Side-chain swaps in a minibinder for an Ead/Ea22-like family protein

The starting design is a 71-residue minibinder that lays two helices against a largely helical surface of its target, an Ead/Ea22-like family protein from Enterobacteriaceae. All structures and binding effects described here are predicted by computation, not measured in a laboratory.

Target sequence: MTINKQALREEFQFMQDNYSDPADHDRQVIYIAAEALLDELEAKDSTIAAQQHEIRMLLNAIEEKPCPKCNDTGMADSGGTQPWGEPIEIECDCRQRDANTAELVATGIITKVGE

Starting design: YNYLEEYLRLKEYTLHFLQDIVEDTPVYIRLRKEAEEAGGEEGEAIREEIRKLLQKYIEMAKEAQKALKAL

This is the structural model for those sequences.
């Protein structure tokens, strides 16, 4: 069950507004502290989300750069021919980028988008 | 050192703690009414138990806040 921070915040604010009885002072303190905790969690979540987004943008930029060997088309060398017409066989290291991306997703640093 | 993994564990623990506070609120309201109806020494004993539980929650909230700010 996913805990909904906004629903918790609304409950704590409702209780703060509706339980101002002096005998309920300790509960009021608890609800105020609980709302402060939600605020801190939301701030941390926003910061982490922004960092994860920036990491994803950087990884995408690397994937969009031409590989030195495949030149953005994946066929830069295969687009060239030997003088007698045979294609030149060259291996591209682009698979290392895919492995790095999968590792970052597995660690939870980034979330795969669009799929 | 994995800051994100530690944060996610602390976040889950804290949210679960906060959810428990919300779910226990009707229990606190009922216990307070029982203390008023009982009155006397029985009512005072019930109110003392409520204070102990609330203080425990306050301390747990303070510890959670400190841990989050330390990250």

Along the binder's first helix, Y7 and K11 meet target D45, L15 and L18 lie against nonpolar side chains, and R32 reaches target D24. The second helix runs past target I30, L37 and L41. Each mutant is made from and compared with the baseline, the best design up to that point.

1. Problem: Binder L15 rests against target I3, K5 and L41, while binder A61 grazes target A33 and L37. What does L15->A + A61->L do? Solution: Predicted binding is weaker, and the baseline stays. The mutant cannot be placed reliably on the target. Alanine may leave a gap where leucine covered nonpolar surface, but the effects of the two swaps cannot be separated.

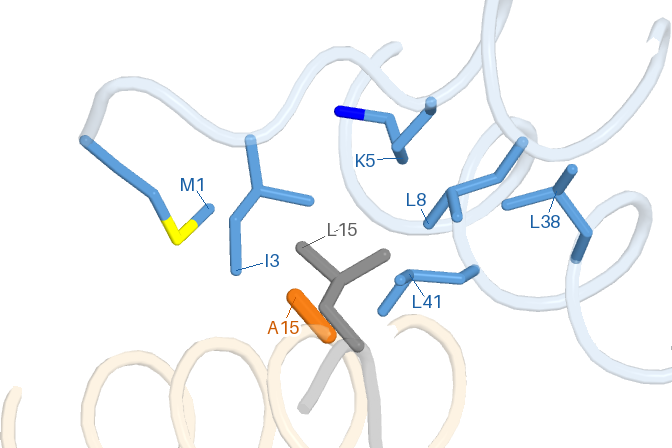
L15->A near target I3, K5 and L41, with the old side chain gray, the new one orange and target residues blue. The close-ups each come from a single predicted structure, whose polar contacts are dashed; only those that persist from model to model count as bonds in the text.

2. Problem: Binder L18 sits among target F12, A34, L37 and L38, and binder R32 forms a salt bridge with target D24. How does L18->K + R32->G fare? Solution: The pair is expected to hurt and is dropped. No dependable bound structure emerges. Burying a charge in a greasy patch and removing a salt bridge are both plausible costs.

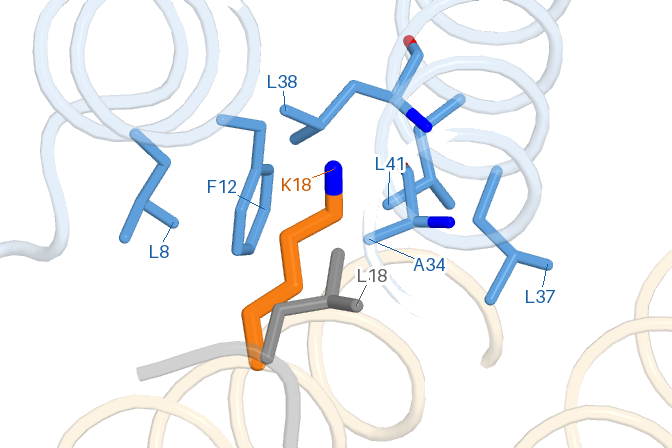
L18->K laid onto the earlier design's pose, beside target F12, A34, L37 and L38.

3. Problem: Binder L54 touches target D26, R27 and I30, and binder A64 touches target L37. What follows from L54->N + A64->I? Solution: This mutant is predicted to bind more tightly and becomes the baseline. N54 hydrogen-bonds to target R27 and still meets I30, while I64 lies against target L37. Binder D24 also gains a salt bridge with target R27. An amide may suit this charged edge, and isoleucine may cover the target leucine more fully, though neither swap can be credited alone.

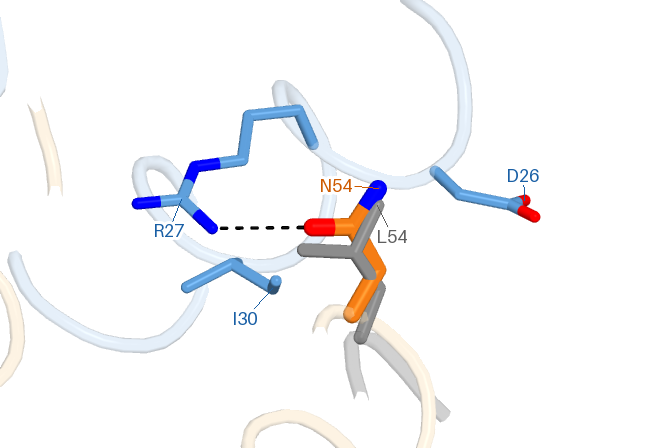
L54->N with target D26, R27 and I30.

4. Problem: Binder I29 contacts target M15 and Y19, and binder Y57 leans on target I30. Does I29->T + Y57->Q change anything? Solution: Predicted binding is about the same, so neither swap is kept. T29 hydrogen-bonds to target Y19, and Q57 to target R27 while still touching I30. The new bonds may only repay the cost of taking polar groups out of water and losing other contacts.

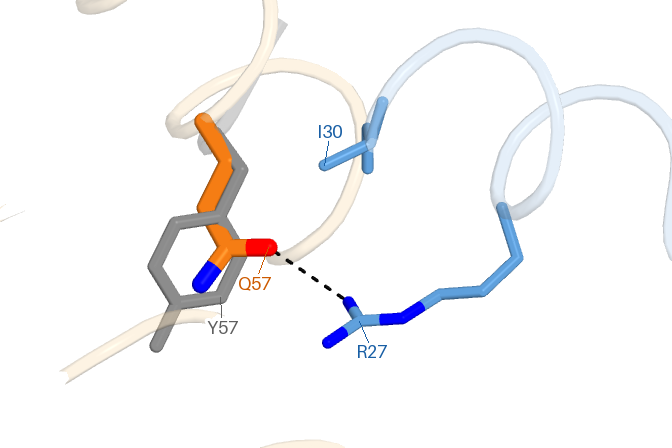
Y57->Q with target R27 and I30.

5. Problem: Binder L18 now lies among target L8, F12, A34 and L38, and binder I58 meets target V29 and I30. What is the effect of L18->N + I58->W? Solution: The modelled interface deteriorates sharply, and the baseline stands. The bound arrangement is too uncertain to read. Asparagine probably suits the nonpolar patch poorly, and the bulky tryptophan may add crowding.

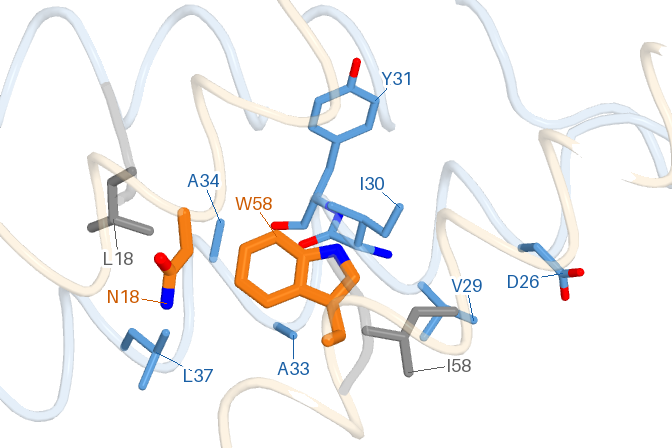
L18->N + I58->W laid onto the earlier design's pose, with target V29, I30, A34 and L37.

6. Problem: Binder I21 nestles against target F12, I30 and Y31, and binder I29 against target M15 and Y19. How does I21->E + I29->L compare? Solution: It is predicted to bind far more weakly and is discarded. With no trustworthy placement to inspect, chemistry suggests that a carboxylate among nonpolar and aromatic side chains costs more than exchanging isoleucine for leucine. Neither swap is tested alone, however.

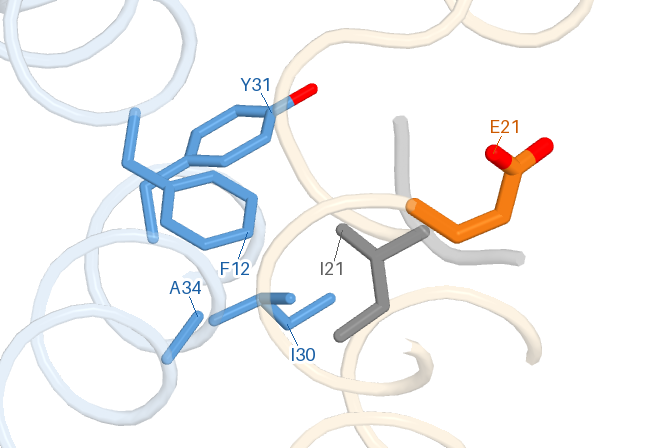
I21->E laid onto the earlier design's pose, near target F12, I30 and Y31.

7. Problem: Binder Y1, at the chain's start, has no lasting target contact, while binder I29 touches target M15 and Y19. What happens with Y1->S + I29->P? Solution: Predicted binding is much stronger, and both swaps enter the baseline. Neither new residue holds a steady contact. Binder N54 and I58 now reach target D26, while binder N54 loses its packing against target R27. These shifts do not explain so large a gain. Proline might adjust the first helix, but its share is unknown.

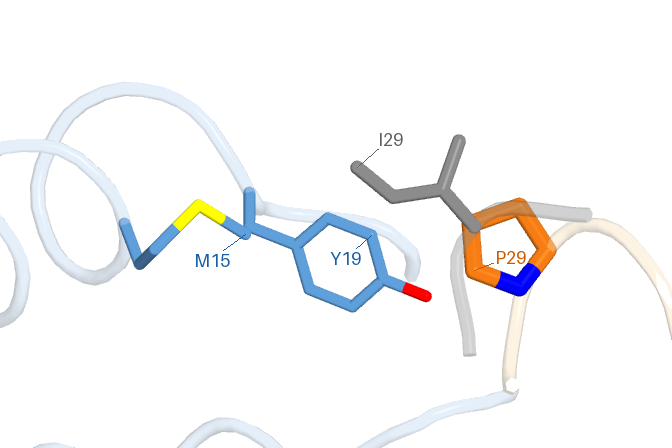
I29->P with target M15 and Y19.

8. Problem: Binder L18 contacts target F12, A34 and L38. What does L18->S do by itself? Solution: It is predicted to weaken binding greatly, so leucine stays. The mutant has no reliable position on the target. This single swap isolates position 18, where a small, polar serine presumably leaves hydrophobic surface uncovered.

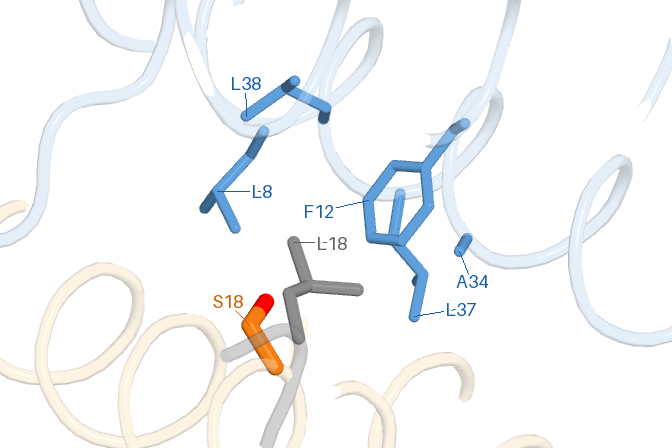
L18->S laid onto the earlier design's pose, among target F12, A34 and L38.

9. Problem: Binder Y3 brushes target K44 and I48, and binder N54 rests on target D26 and I30. What comes of Y3->L + N54->P? Solution: Predicted binding is far weaker, and the mutant is set aside. L3 has no persistent contact, and P54 keeps asparagine's neighbours. Elsewhere, binder R32 approaches the like-charged target R27, and binder V22 leaves target L8. Proline lacks a backbone NH and may disturb the second helix, although losing Y3 could also matter.

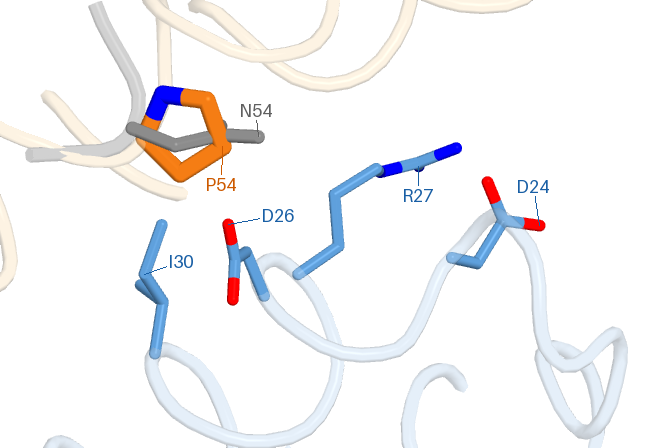
N54->P with target D26, R27 and I30.

10. Problem: Binder N54 again starts beside target D26 and I30. How does N54->R fare? Solution: The swap is expected to hurt, and asparagine remains. R54 keeps both neighbours and forms a salt bridge with target D26. However, binder R32 moves close to target R27, and binder V22 and L68 lose packing against target L8 and K44, respectively. The new ion pair apparently fails to offset the changes elsewhere.

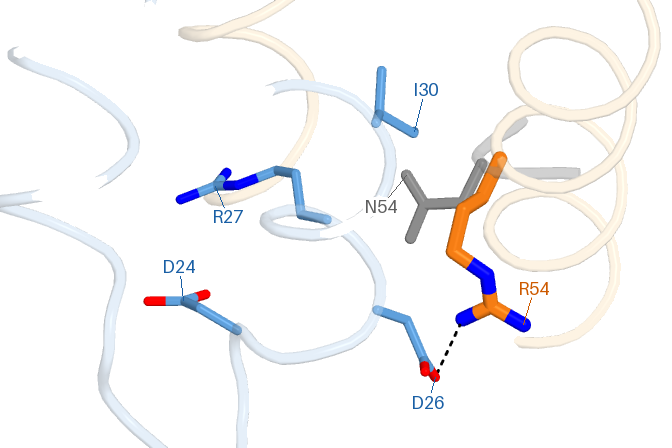
N54->R with target D24, D26, R27 and I30.

11. Problem: Binder L18 fits against target F12, A34 and L38. What is the result of L18->H? Solution: This mutant is predicted to bind much more weakly and is not kept. The binder shifts, and H18 touches target L8 and L38 but no longer F12 or A34. Binder V22 and I58 also lose contacts. A flat, polar ring seems a poor substitute for leucine's branched hydrocarbon.

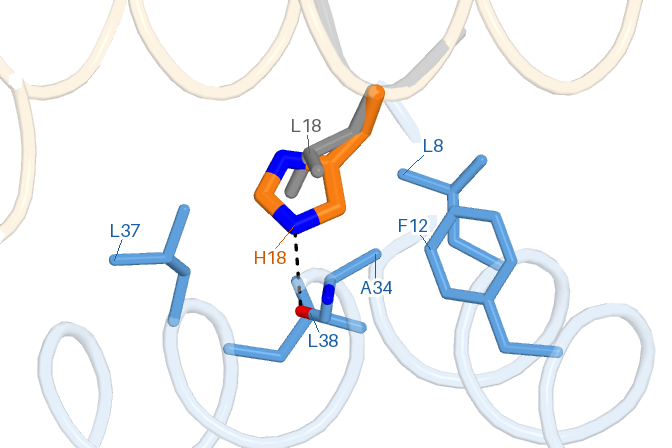
L18->H with target L8, F12, A34 and L38.

12. Problem: Binder H16 touches target I3, and binder V22 meets target L8, E11 and F12. What does H16->N + V22->L do? Solution: Predicted binding hardly changes, and the baseline holds. N16 only skims target I3, while L22 retains target E11 and F12 but loses L8. Both positions appear to have some latitude, perhaps because 16 is peripheral and 22 stays hydrophobic.

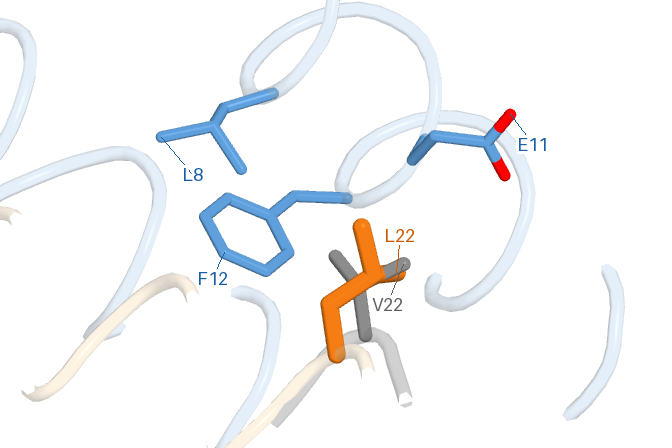
V22->L with target L8, E11 and F12.

13. Problem: Binder R32 forms a salt bridge with target D24. How does R32->K compare? Solution: The swap is predicted to strengthen binding and joins the baseline. K32 makes the same salt bridge, and some packing is lost elsewhere, so the contacts do not account for the gain. The shorter lysine may place its charge more comfortably beside this target loop.

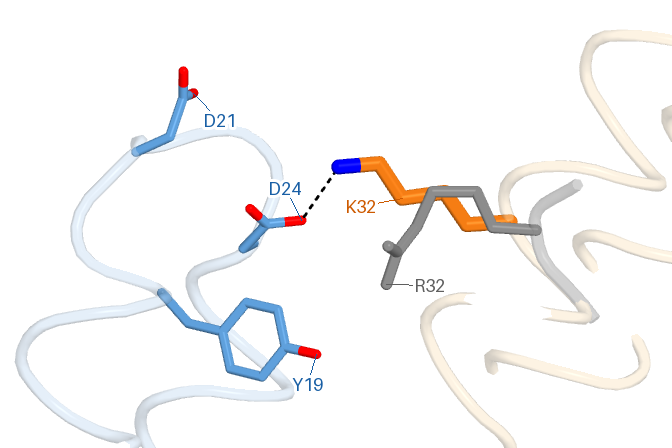
R32->K with target Y19, D21 and D24.

14. Problem: Binder L68 lies against target E40, L41 and K44, with a backbone hydrogen bond to the last. What follows from L68->N? Solution: The modelled interface is about as good as before, and leucine is retained. N68 still touches target E40 and K44, without the L41 contact or the hydrogen bond. Those charged neighbours probably make a polar side chain acceptable.

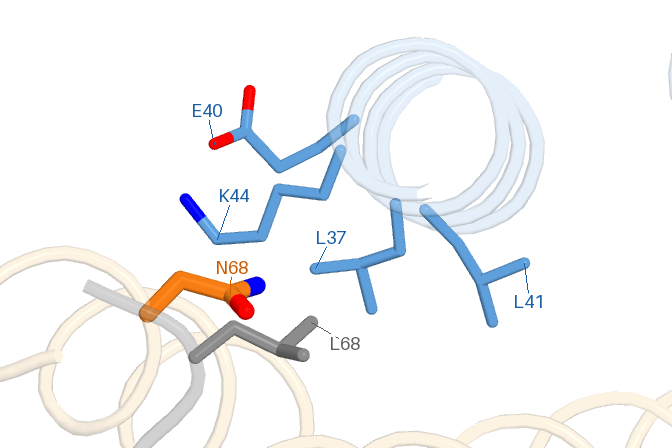
L68->N with target E40, L41 and K44.

15. Problem: Binder Y57 rests on target I30. What happens with Y57->I? Solution: Predicted binding stays level, so the swap is not carried forward. I57 touches the same target isoleucine. Nonpolar contact seems sufficient here, with no special need for tyrosine's ring or hydroxyl.

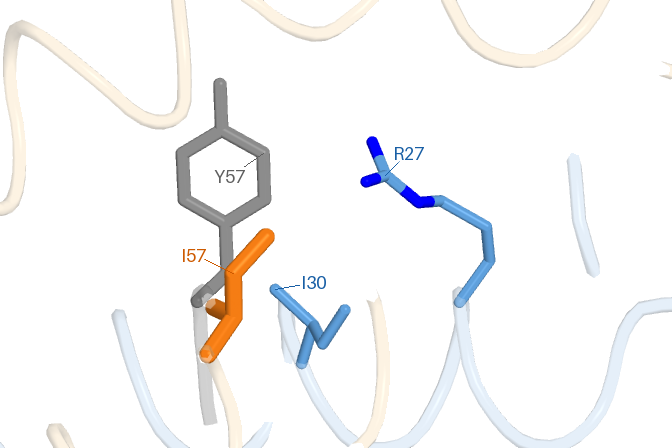
Y57->I with target R27 and I30.

16. Problem: Binder N2 grazes target T107. Binder K11 touches target L41 and forms a salt bridge with target D45, while lying near the like-charged target K5. What is the effect of N2->H + K11->V? Solution: The modelled interface deteriorates, and the baseline stays. H2 has no steady partner, and V11 scarcely reaches target L41, with which binder Y7 also loses packing. Losing lysine's reach and salt bridge probably outweighs any relief from repulsion, though that swap is not isolated.

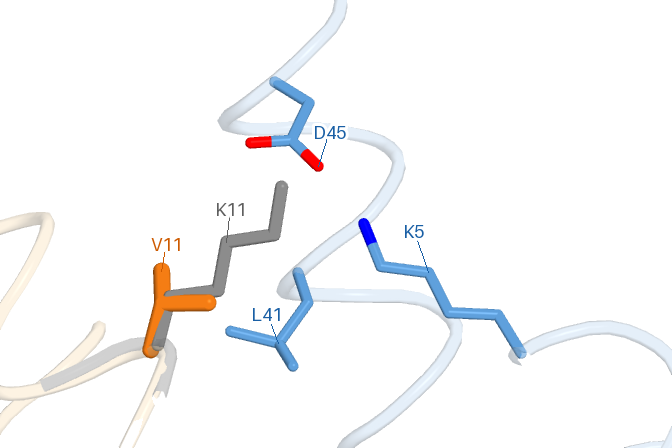
K11->V with target K5, L41 and D45.

17. Problem: Binder K32 pairs with the carboxylate of target D24. How does K32->S fare? Solution: It is predicted to weaken binding, so lysine stays. S32 makes no lasting contact with the target. Serine is short and uncharged, making the missing salt bridge the likely cause.

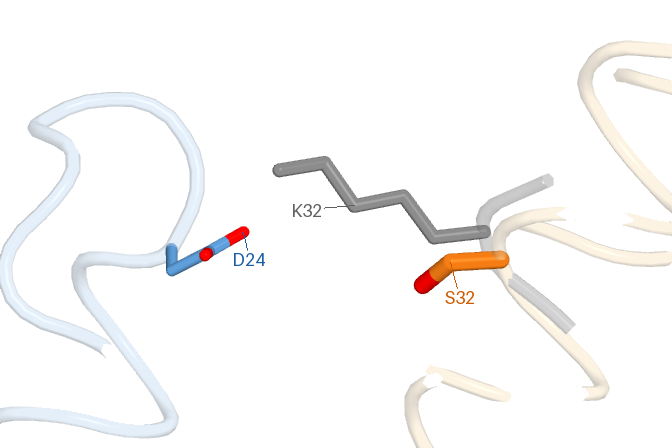
K32->S with target D24.

18. Problem: Binder I58 contacts target V29 and I30, while binder A61 just reaches target A33 and L37. What does I58->V + A61->M do? Solution: Predicted binding is essentially unchanged, and neither swap is adopted. M61 spreads across target I30, A33, A34 and L37, whereas V58 keeps only a glancing contact with target I30. Packing gained at one position may cancel packing lost at the other.

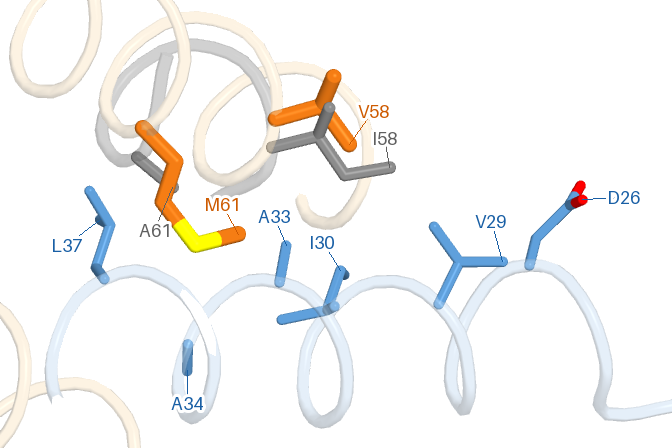
I58->V + A61->M with target V29, I30, A33, A34 and L37.

19. Problem: Binder P29 lightly touches target Y19. What comes of P29->A? Solution: The mutant is predicted to bind about equally well, and proline remains. A29 makes a similarly faint contact with target Y19. The gain in mutant 7 therefore seems not to require proline's special backbone. Removing isoleucine, or replacing Y1, may be what counts.

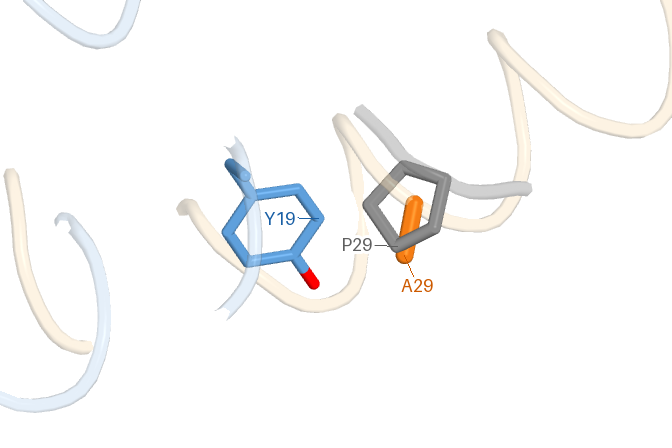
P29->A with target Y19.

The best design overall is mutant 13, which carries Y1->S + I29->P + R32->K + L54->N + A64->I and is predicted to bind far more tightly than the start.

Final design: SNYLEEYLRLKEYTLHFLQDIVEDTPVYPRLKKEAEEAGGEEGEAIREEIRKLNQKYIEMAKEIQKALKAL

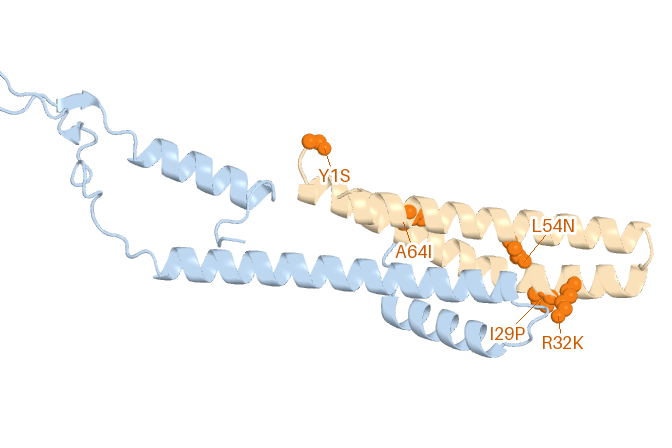
The whole final complex, with the target pale blue, the binder pale orange and side chains that differ from the start as orange spheres.

Against this target, the predictions favor a hydrophobic middle on the binder's first helix, flanked by positive charges. The clearest preference is leucine at binder position 18, facing target F12, A34, L37 and L38. Binder L15 and I21 extend that nonpolar surface, although their support comes from paired swaps. On one flank, lysine at 32 pairs with target D24 and is favored over arginine or serine. On the other, binder K11 and Y7 engage target D45, and the lysine appears worth keeping.

On the second helix, the predictions favor asparagine at 54, beside target R27, together with isoleucine at 64, against target L37. Proline or alanine serves at binder position 29, in designs that also have serine at 1. Binder positions 57 and 68 tolerate the alternatives tried. The changes to avoid are polar or charged residues at 18 and probably 21, short uncharged residues at 32 and probably 11, and arginine or possibly proline at 54. An added hydrogen bond or salt bridge does not by itself ensure stronger predicted binding.